The starting design was a 72-residue minibinder that laid two helices and a trailing loop against a two-component response regulator from Rhizobium, or possibly one domain of it. Every structure and every effect on binding described here was predicted by computation, and none was measured.

Target sequence: MQRPFSFAGRFYLIVEDEYLAASSMVMALEDAGAEVAGPVSNVAGALKLVSERASKFEAAILDINLRGTMAHPAAERLAEEGIPFVVVTGYDCGSVPEPFSMMPCLNKPCDEQELLTVLAGLPVRRRPGLHRSI

Starting design: SEAQREFLAVRARHGELFGRARAASKADRALRDALWAEMRVLTARLQELMDEILEEEARFGGNFRAQLPPFN

Computed backbone of the complex, before any changes:
Amino acid sequence: MQRPFSFAGRFYLIVEDEYLAASSMVMALEDAGAEVAGPVSNVAGALKLVSERASKFEAAILDINLRGTMAHPAAERLAEEGIPFVVVTGYDCGSVPEPFSMMPCLNKPCDEQELLTVLAGLPVRRRPGLHRSI
Amino acid sequence: SEAQREFLAVRARHGELFGRARAASKADRALRDALWAEMRVLTARLQELMDEILEEEARFGGNFRAQLPPFN
Repeated sequence: MQRPFSFAGRFYLIVEDEYLAASSMVMALEDAGAEVAGPVSNVAGALKLVSERASKFEAAILDINLRGTMAHPAAERLAEEGIPFVVVTGYDCGSVPEPFSMMPCLNKPCDEQELLTVLAGLPVRRRPGLHRSI
Repeated sequence: SEAQREFLAVRARHGELFGRARAASKADRALRDALWAEMRVLTARLQELMDEILEEEARFGGNFRAQLPPFN
């Protein structure tokens, strides 16, 4: 029953406007063998990528502290597409507002291994008939 | 400030390595591993410098983070 989780061939979306957080998350995922869309720094960029490639995403990492734009539209679109996501925040995860408080959460700066562990524990996204690496 | 100037210089180097690591062939694991390792060192330095900058701002004012471009 226990099988090692593998990131190889899995495609992730990162929505994060801070350079260090974004680049660290990309580093962790790509070093583990995953593919990363973006990172994008705002909700509009997130929505564009989801519109273009929704069926490819295994999961997303969503920063609720995006300057100038509330993250709710991105979260709503991810939910509509059945894309699981983890919330990241510079605040304490215990103070994250609803509806984000119901999602898995990480404090920034997040440890690389902690990020990978949370992502590996997300629900497997179901895609009728196929898994696609392209 | 000196911390701000160093932050920008280190961030530029970090960005260069980031681009190289993402462009590197998956078959060249030694190159990718070396680039990621150096980037982890630079990330730690950037965090230290940001802490210094934020302390300076608490004492003397300023908003360096607002002046940084968002990640593309």

On the binder's first helix, Arg11, His14 and Gly15 gathered around target Tyr19, Phe18 lay on target Ser23 and Val26, and Arg22 formed a salt bridge with target Glu30. On the second helix, Trp36, Met39 and Arg40 surrounded target Met27, near the acidic target Asp31, while Leu46 met target Leu20. In the loop, Arg65 paired with target Glu18, and Phe71 rested on target Tyr19, Ala22 and Pro39. Each step mutated the best binder so far, called the incumbent.

The first step, Trp36Lys, was predicted to be roughly affinity-neutral. Tryptophan had packed against target Met27 and Asp31; lysine still lay on the methionine and made a salt bridge with the aspartate. The new charge pair may have offset the loss of the broad ring. The starting design remained the incumbent.

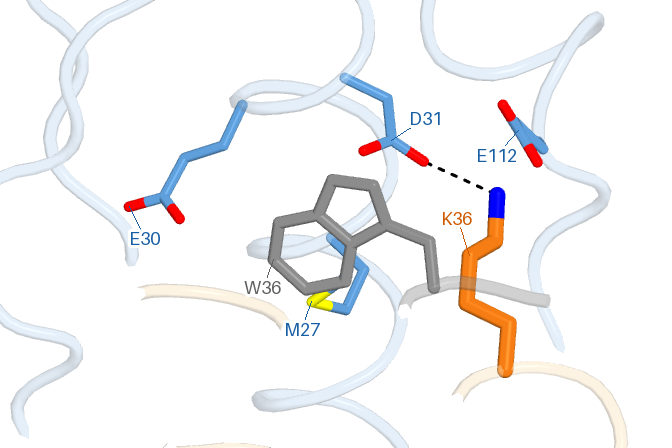
Trp36Lys near target Met27, Glu30, Asp31 and Glu112, with the old side chain gray, the new one orange and target residues blue. In every panel, a dashed line is a polar contact in that particular model; the text follows the consensus of the predictions, so the two can differ.

Given Gly15Ile, predicted binding rose. Glycine had offered target Tyr19 only a backbone hydrogen bond, which isoleucine kept while adding side-chain packing. Covering the tyrosine probably helped, and replacing a flexible glycine may also have steadied the helix. Ile15 was carried forward.

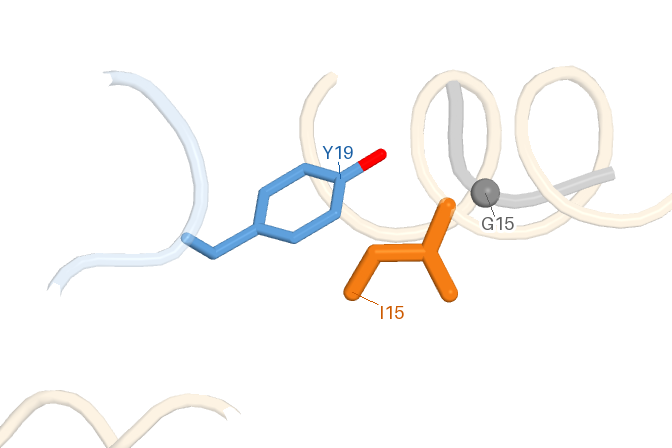
Gly15Ile beside target Tyr19.

With Ser25Leu + Met39Val, the variant was expected to surpass the incumbent, and both mutations were kept. Position 25 had no steady target contact before or after, and valine sat on target Met27 as methionine had. Elsewhere, binder Arg11 regained its packing on target Tyr19, and binder Pro70 met target Asp17. These contacts did not reveal which mutation mattered.

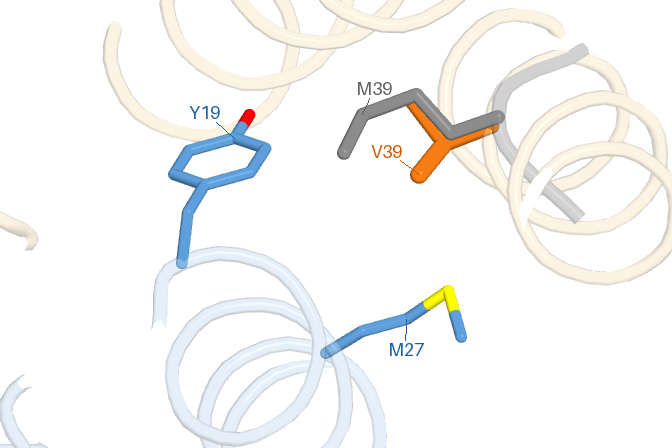
Met39Val with target Tyr19 and Met27.

In the Trp36Lys + Ala44Thr variant, the modelled hold on the target was weaker. Lysine preserved the packing on target Met27 and Asp31 and added a salt bridge to the latter, while position 44 stayed out of steady contact. The contacts left the loss unexplained, and the pair was discarded.

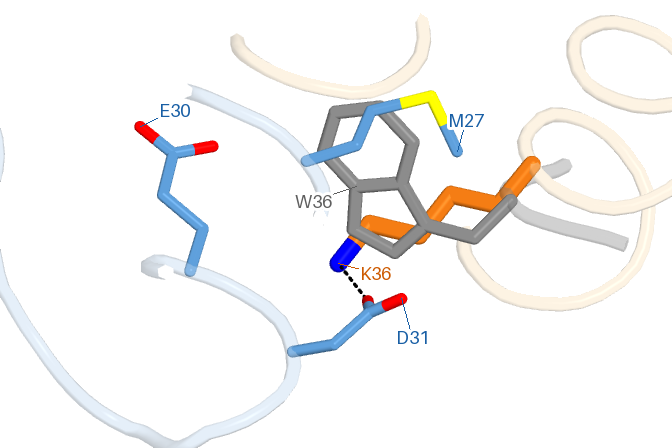
Trp36Lys among target Met27, Glu30 and Asp31.

Ala27Arg + Gln47His was flagged as a predicted affinity gain and became the incumbent. Glutamine had only grazed target Leu20 and Pro109, whereas histidine packed against both, plausibly because a flat ring suits that nonpolar patch. Binder position 27 made no steady contact in either form, but an indirect contribution could not be excluded.

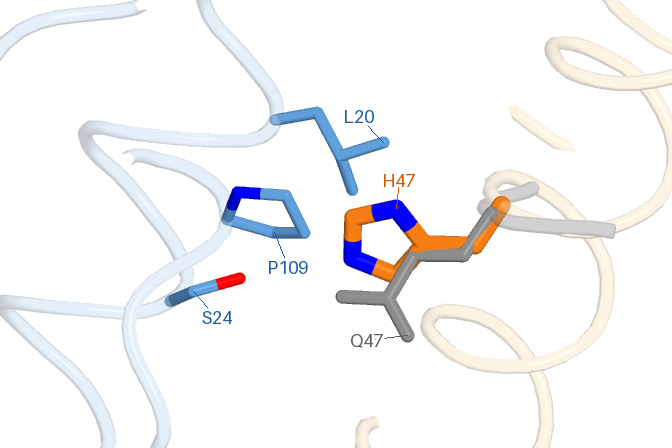
Gln47His with target Leu20, Ser24 and Pro109.

Trp36Lys + Thr43Ala was computed to be a strongly affinity-reducing change and was dropped. Lysine exchanged packing on target Asp31 for a salt bridge. Threonine had brushed target Leu20, Ser24 and Met27, but alanine reached only the leucine. Shrinking both side chains may have left this stretch of target helix poorly covered.

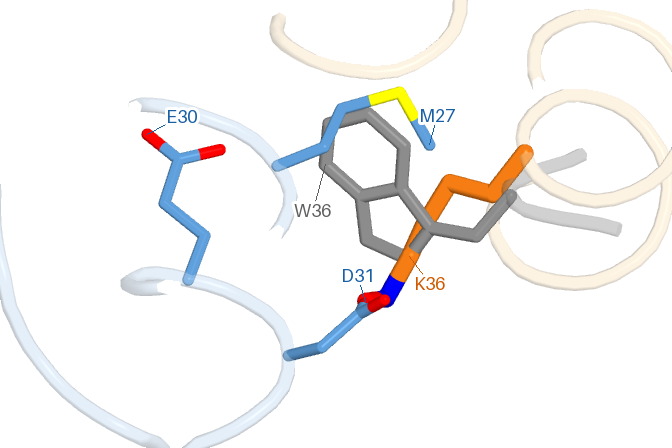
Trp36Lys facing target Met27, Glu30 and Asp31.

Given Trp36Lys + Glu52Ile, predicted binding dropped, and the incumbent stood. Lysine again stayed on target Met27 and paired with target Asp31, while neither residue at position 52 held a steady contact. Binder His47 and Pro70 lost their packing on target Pro109 and Asp17 respectively, suggesting a change in fit well beyond the mutated sites.

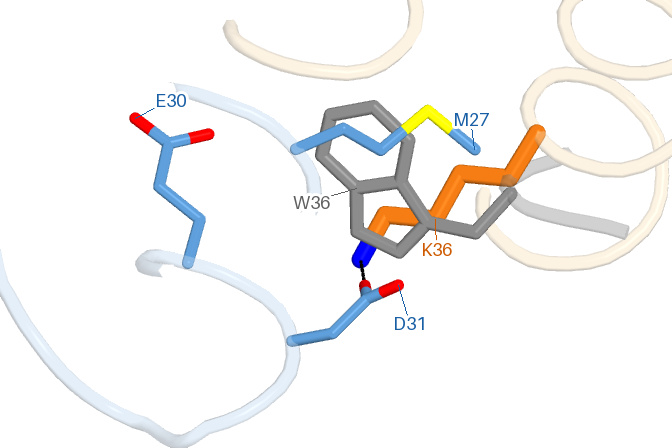
Trp36Lys alongside target Met27, Glu30 and Asp31.

With His14Met + Arg40His, the variant was expected to fall far short of the incumbent. His14 had packed against target Tyr19 and hydrogen-bonded to it, and Arg40 had lain on target Met27 while bridging to target Asp31 and Glu112. The variant could not be placed reliably, so its contacts were unknown. Methionine lacks histidine's polar ring, and histidine is shorter than arginine and mostly uncharged, so either mutation could have been costly.

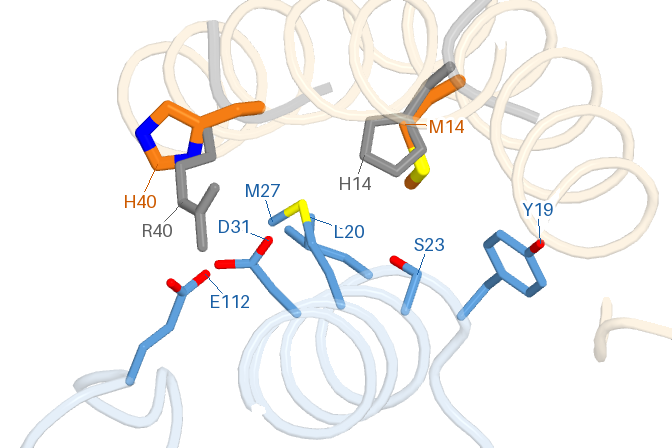
His14Met + Arg40His with target Tyr19, Leu20, Ser23, Met27, Asp31 and Glu112.

In the Val39Met + Glu52Ile variant, the predicted hold was much weaker. Methionine, like valine, lay against target Met27, and position 52 still had no steady partner. Binder Arg40 lost its packing on target Met27, as did binder Arg22 on target Glu30. Glu52Ile had now appeared in two rejected pairs, which made it a suspect, although neither step isolated it.

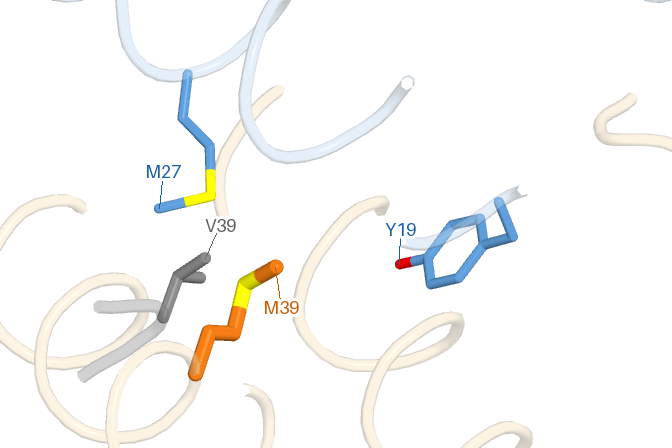
Val39Met near target Tyr19 and Met27.

Trp36Gln + His47Gln was flagged as a predicted affinity loss and set aside. Gln36 stayed on target Met27 but replaced the packing on target Asp31 with a hydrogen bond. Gln47 merely skimmed target Leu20, where histidine had covered both that residue and target Pro109. This agreed with the earlier hint that a ring suited position 47, though the tryptophan's removal clouded the comparison.

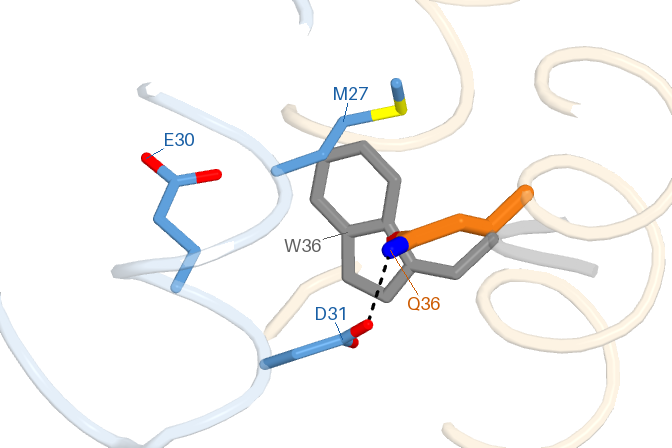
Trp36Gln beside target Met27, Glu30 and Asp31.

Arg11Met + Arg22Ile was modelled as a sharply affinity-reducing change. Methionine maintained the packing on target Tyr19. Arg22, however, had lain across target Val26 and Glu30, formed a salt bridge with the glutamate and hydrogen-bonded to the backbone of target Gly38; isoleucine scarcely reached the valine. Losing that length and charge was the likelier cause, and neither mutation was kept.

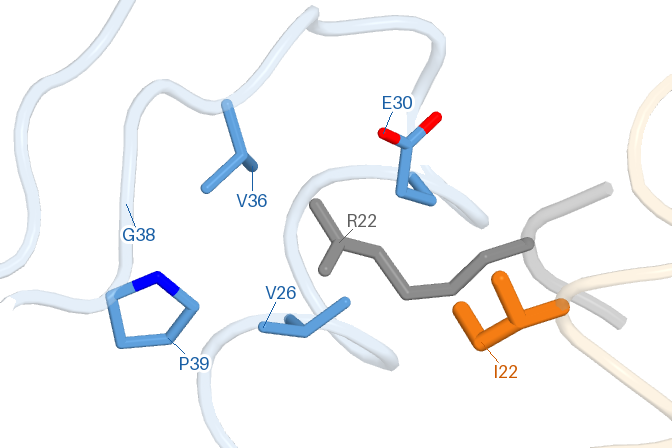
Arg22Ile with target Val26, Glu30, Val36, Gly38 and Pro39.

Given Phe18Asn + Pro70Arg, computed binding fell. The phenyl ring had covered target Ser23 and Val26, while the small, polar asparagine made only glancing contact with target Tyr19 and Ser23. Position 70 left target Asp17 and lay against target Arg67, bringing positive charges together. Lost packing and repulsion could each have contributed.

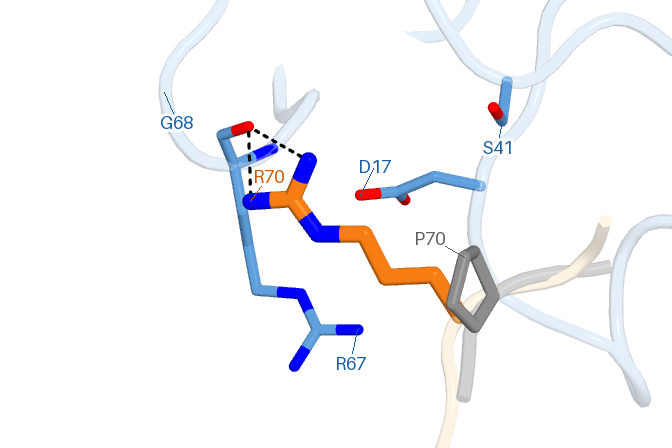
Pro70Arg near target Asp17, Ser41, Arg67 and Gly68.

With Trp36Lys + Val39Met, the variant was expected to outdo the incumbent, and it took over. Lysine retained the packing on target Met27 and Asp31 and added a salt bridge to the aspartate, which binder Arg40 gave up. Met39 replaced valine against target Met27, and binder Asp33 no longer sat close to the like-charged target Asp31.

Each mutation had lost in other company. Lys36 had been neutral or favorable alongside Met39 and unfavorable in every variant with Val39, so the longer methionine may have compensated for the missing tryptophan bulk. Those losing variants carried other mutations too, which left this reading tentative.

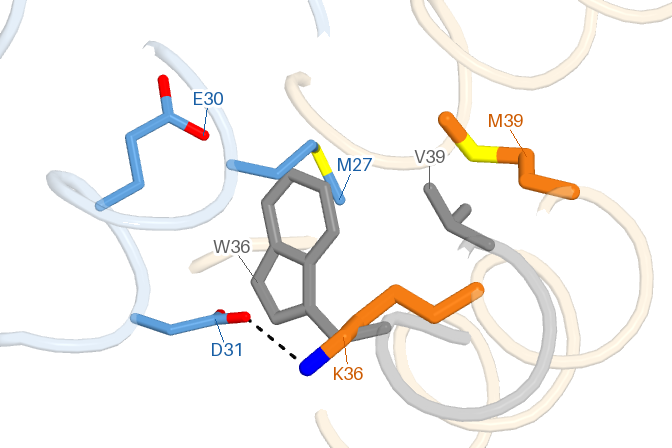
Trp36Lys + Val39Met with target Met27, Glu30 and Asp31.

In the Phe18Trp variant, the modelled hold was far weaker. Tryptophan kept phenylalanine's contacts with target Tyr19, Ser23, Val26 and Met27 and also reached target Pro39. Further along the helix, though, binder Ala21 came off target Met27, and binder Arg22 and Leu25 stopped packing on target Glu30. The larger ring probably wedged its neighbors away, and Phe18 stayed.

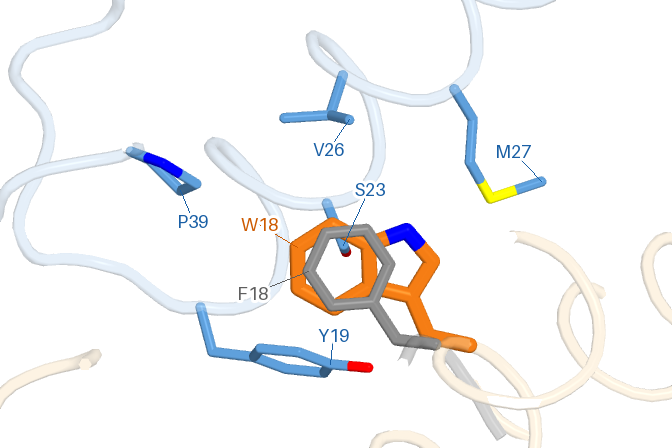
Phe18Trp among target Tyr19, Ser23, Val26, Met27 and Pro39.

Arg22Met + Arg65Asn was flagged as a large predicted affinity loss. Methionine packed against target Met27 and Glu30 but lacked arginine's salt bridge and its hydrogen bonds to the backbone of target Val36 and Gly38. Binder Arg65 by then only brushed target Arg67, and asparagine gained a hydrogen bond to target Glu18. Suspicion therefore fell again on the removal of Arg22.

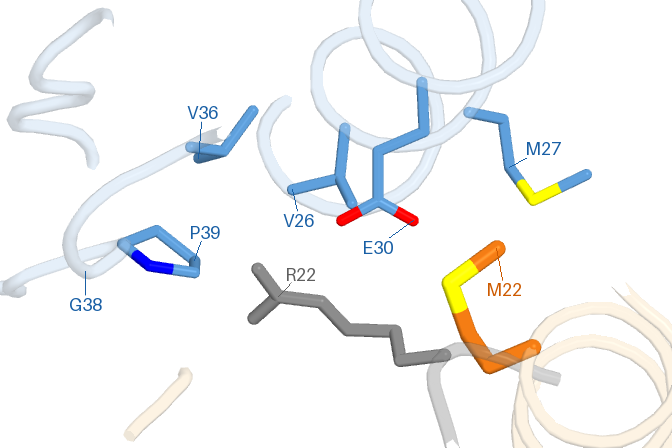
Arg22Met with target Val26, Met27, Glu30, Val36, Gly38 and Pro39.

Arg32Leu + Ala66Asp was predicted to be about affinity-neutral, leaving the incumbent in place. Arg32 had rested on target Met27 and formed salt bridges with target Glu30 and Asp31, whereas leucine made only faint contact. Asp66 lost alanine's backbone hydrogen bond to target Arg67. Those interactions may have been worth little, or been offset by new ones, including a backbone hydrogen bond between binder Phe71 and target Asp17.

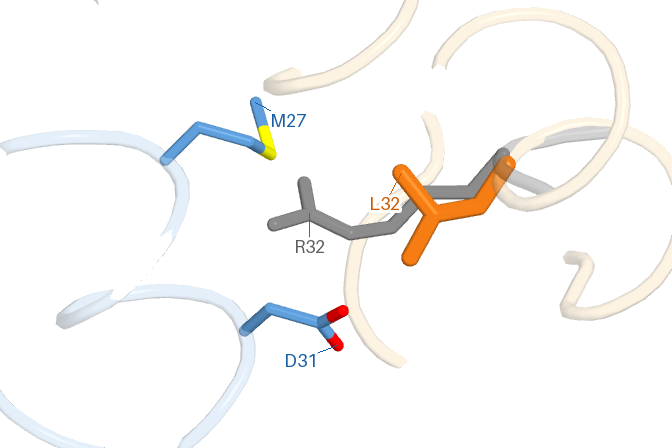
Arg32Leu near target Met27 and Asp31, with the old binder laid onto the new pose.

Given Leu25Lys + Lys36Arg, predicted binding dropped steeply. Leu25 had come to rest against target Glu30, but lysine there found no steady partner. Arg36 kept the contacts of Lys36 and added a salt bridge to target Glu112, while binder Arg32 lost its grip on target Met27 and Glu30. Lost leucine packing or crowding among positive side chains may have outweighed the new charge pair.

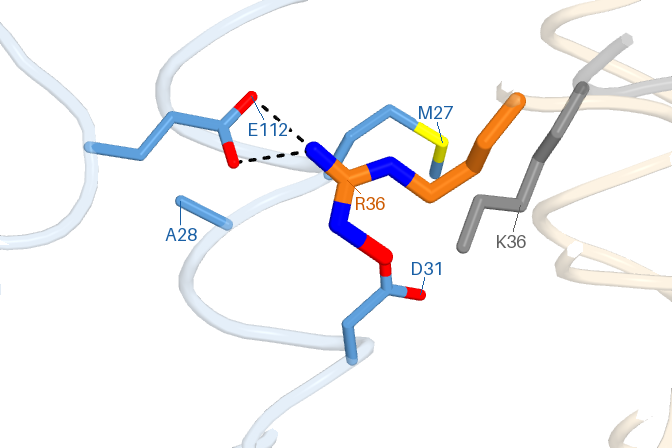
Lys36Arg beside target Met27, Ala28, Asp31 and Glu112.

The best design overall was the one produced by Trp36Lys + Val39Met. It differed from the start by Gly15Ile + Ser25Leu + Ala27Arg + Trp36Lys + Gln47His, position 39 having returned to methionine. Its predicted binding was far better than the starting design's, and its interface was modelled with confidence.

Final design: SEAQREFLAVRARHIELFGRARAALKRDRALRDALKAEMRVLTARLHELMDEILEEEARFGGNFRAQLPPFN

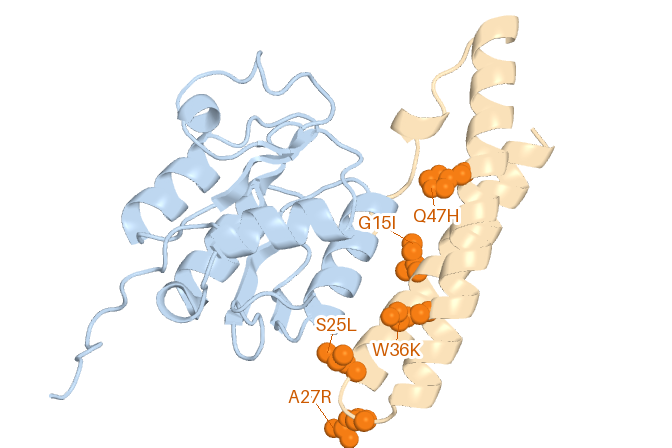
The whole final complex, with the target pale blue, the binder pale orange and the side chains that differ from the start as orange spheres.

Taken together, the predictions favored a binder that covered the target helix from Tyr19 to Met27 with well-fitted, largely nonpolar side chains and met target Glu30 and Asp31 with positive charge. On the binder's first helix, that meant isoleucine over glycine at position 15 and phenylalanine over tryptophan at 18, both shown by single mutations. Paired mutations suggested keeping a hydrogen-bonding ring at 14 and an arginine at 22, able to reach both target Glu30 and the target backbone. They also favored leucine at 25, Lys36 together with Met39, and histidine at 47, although that histidine was not among the final steady contacts. Binder Leu46 and Phe71 supplied nonpolar packing at both start and finish but were never varied.

The predictions argued against extra bulk at binder position 18 and, less directly, against a small polar residue there, an uncharged one at 22, isoleucine at 52, replacing His14 and Arg40 together, or placing positive charge beside target Arg67. An added salt bridge did not by itself improve predicted binding; it appeared to help only when the surrounding packing suited it.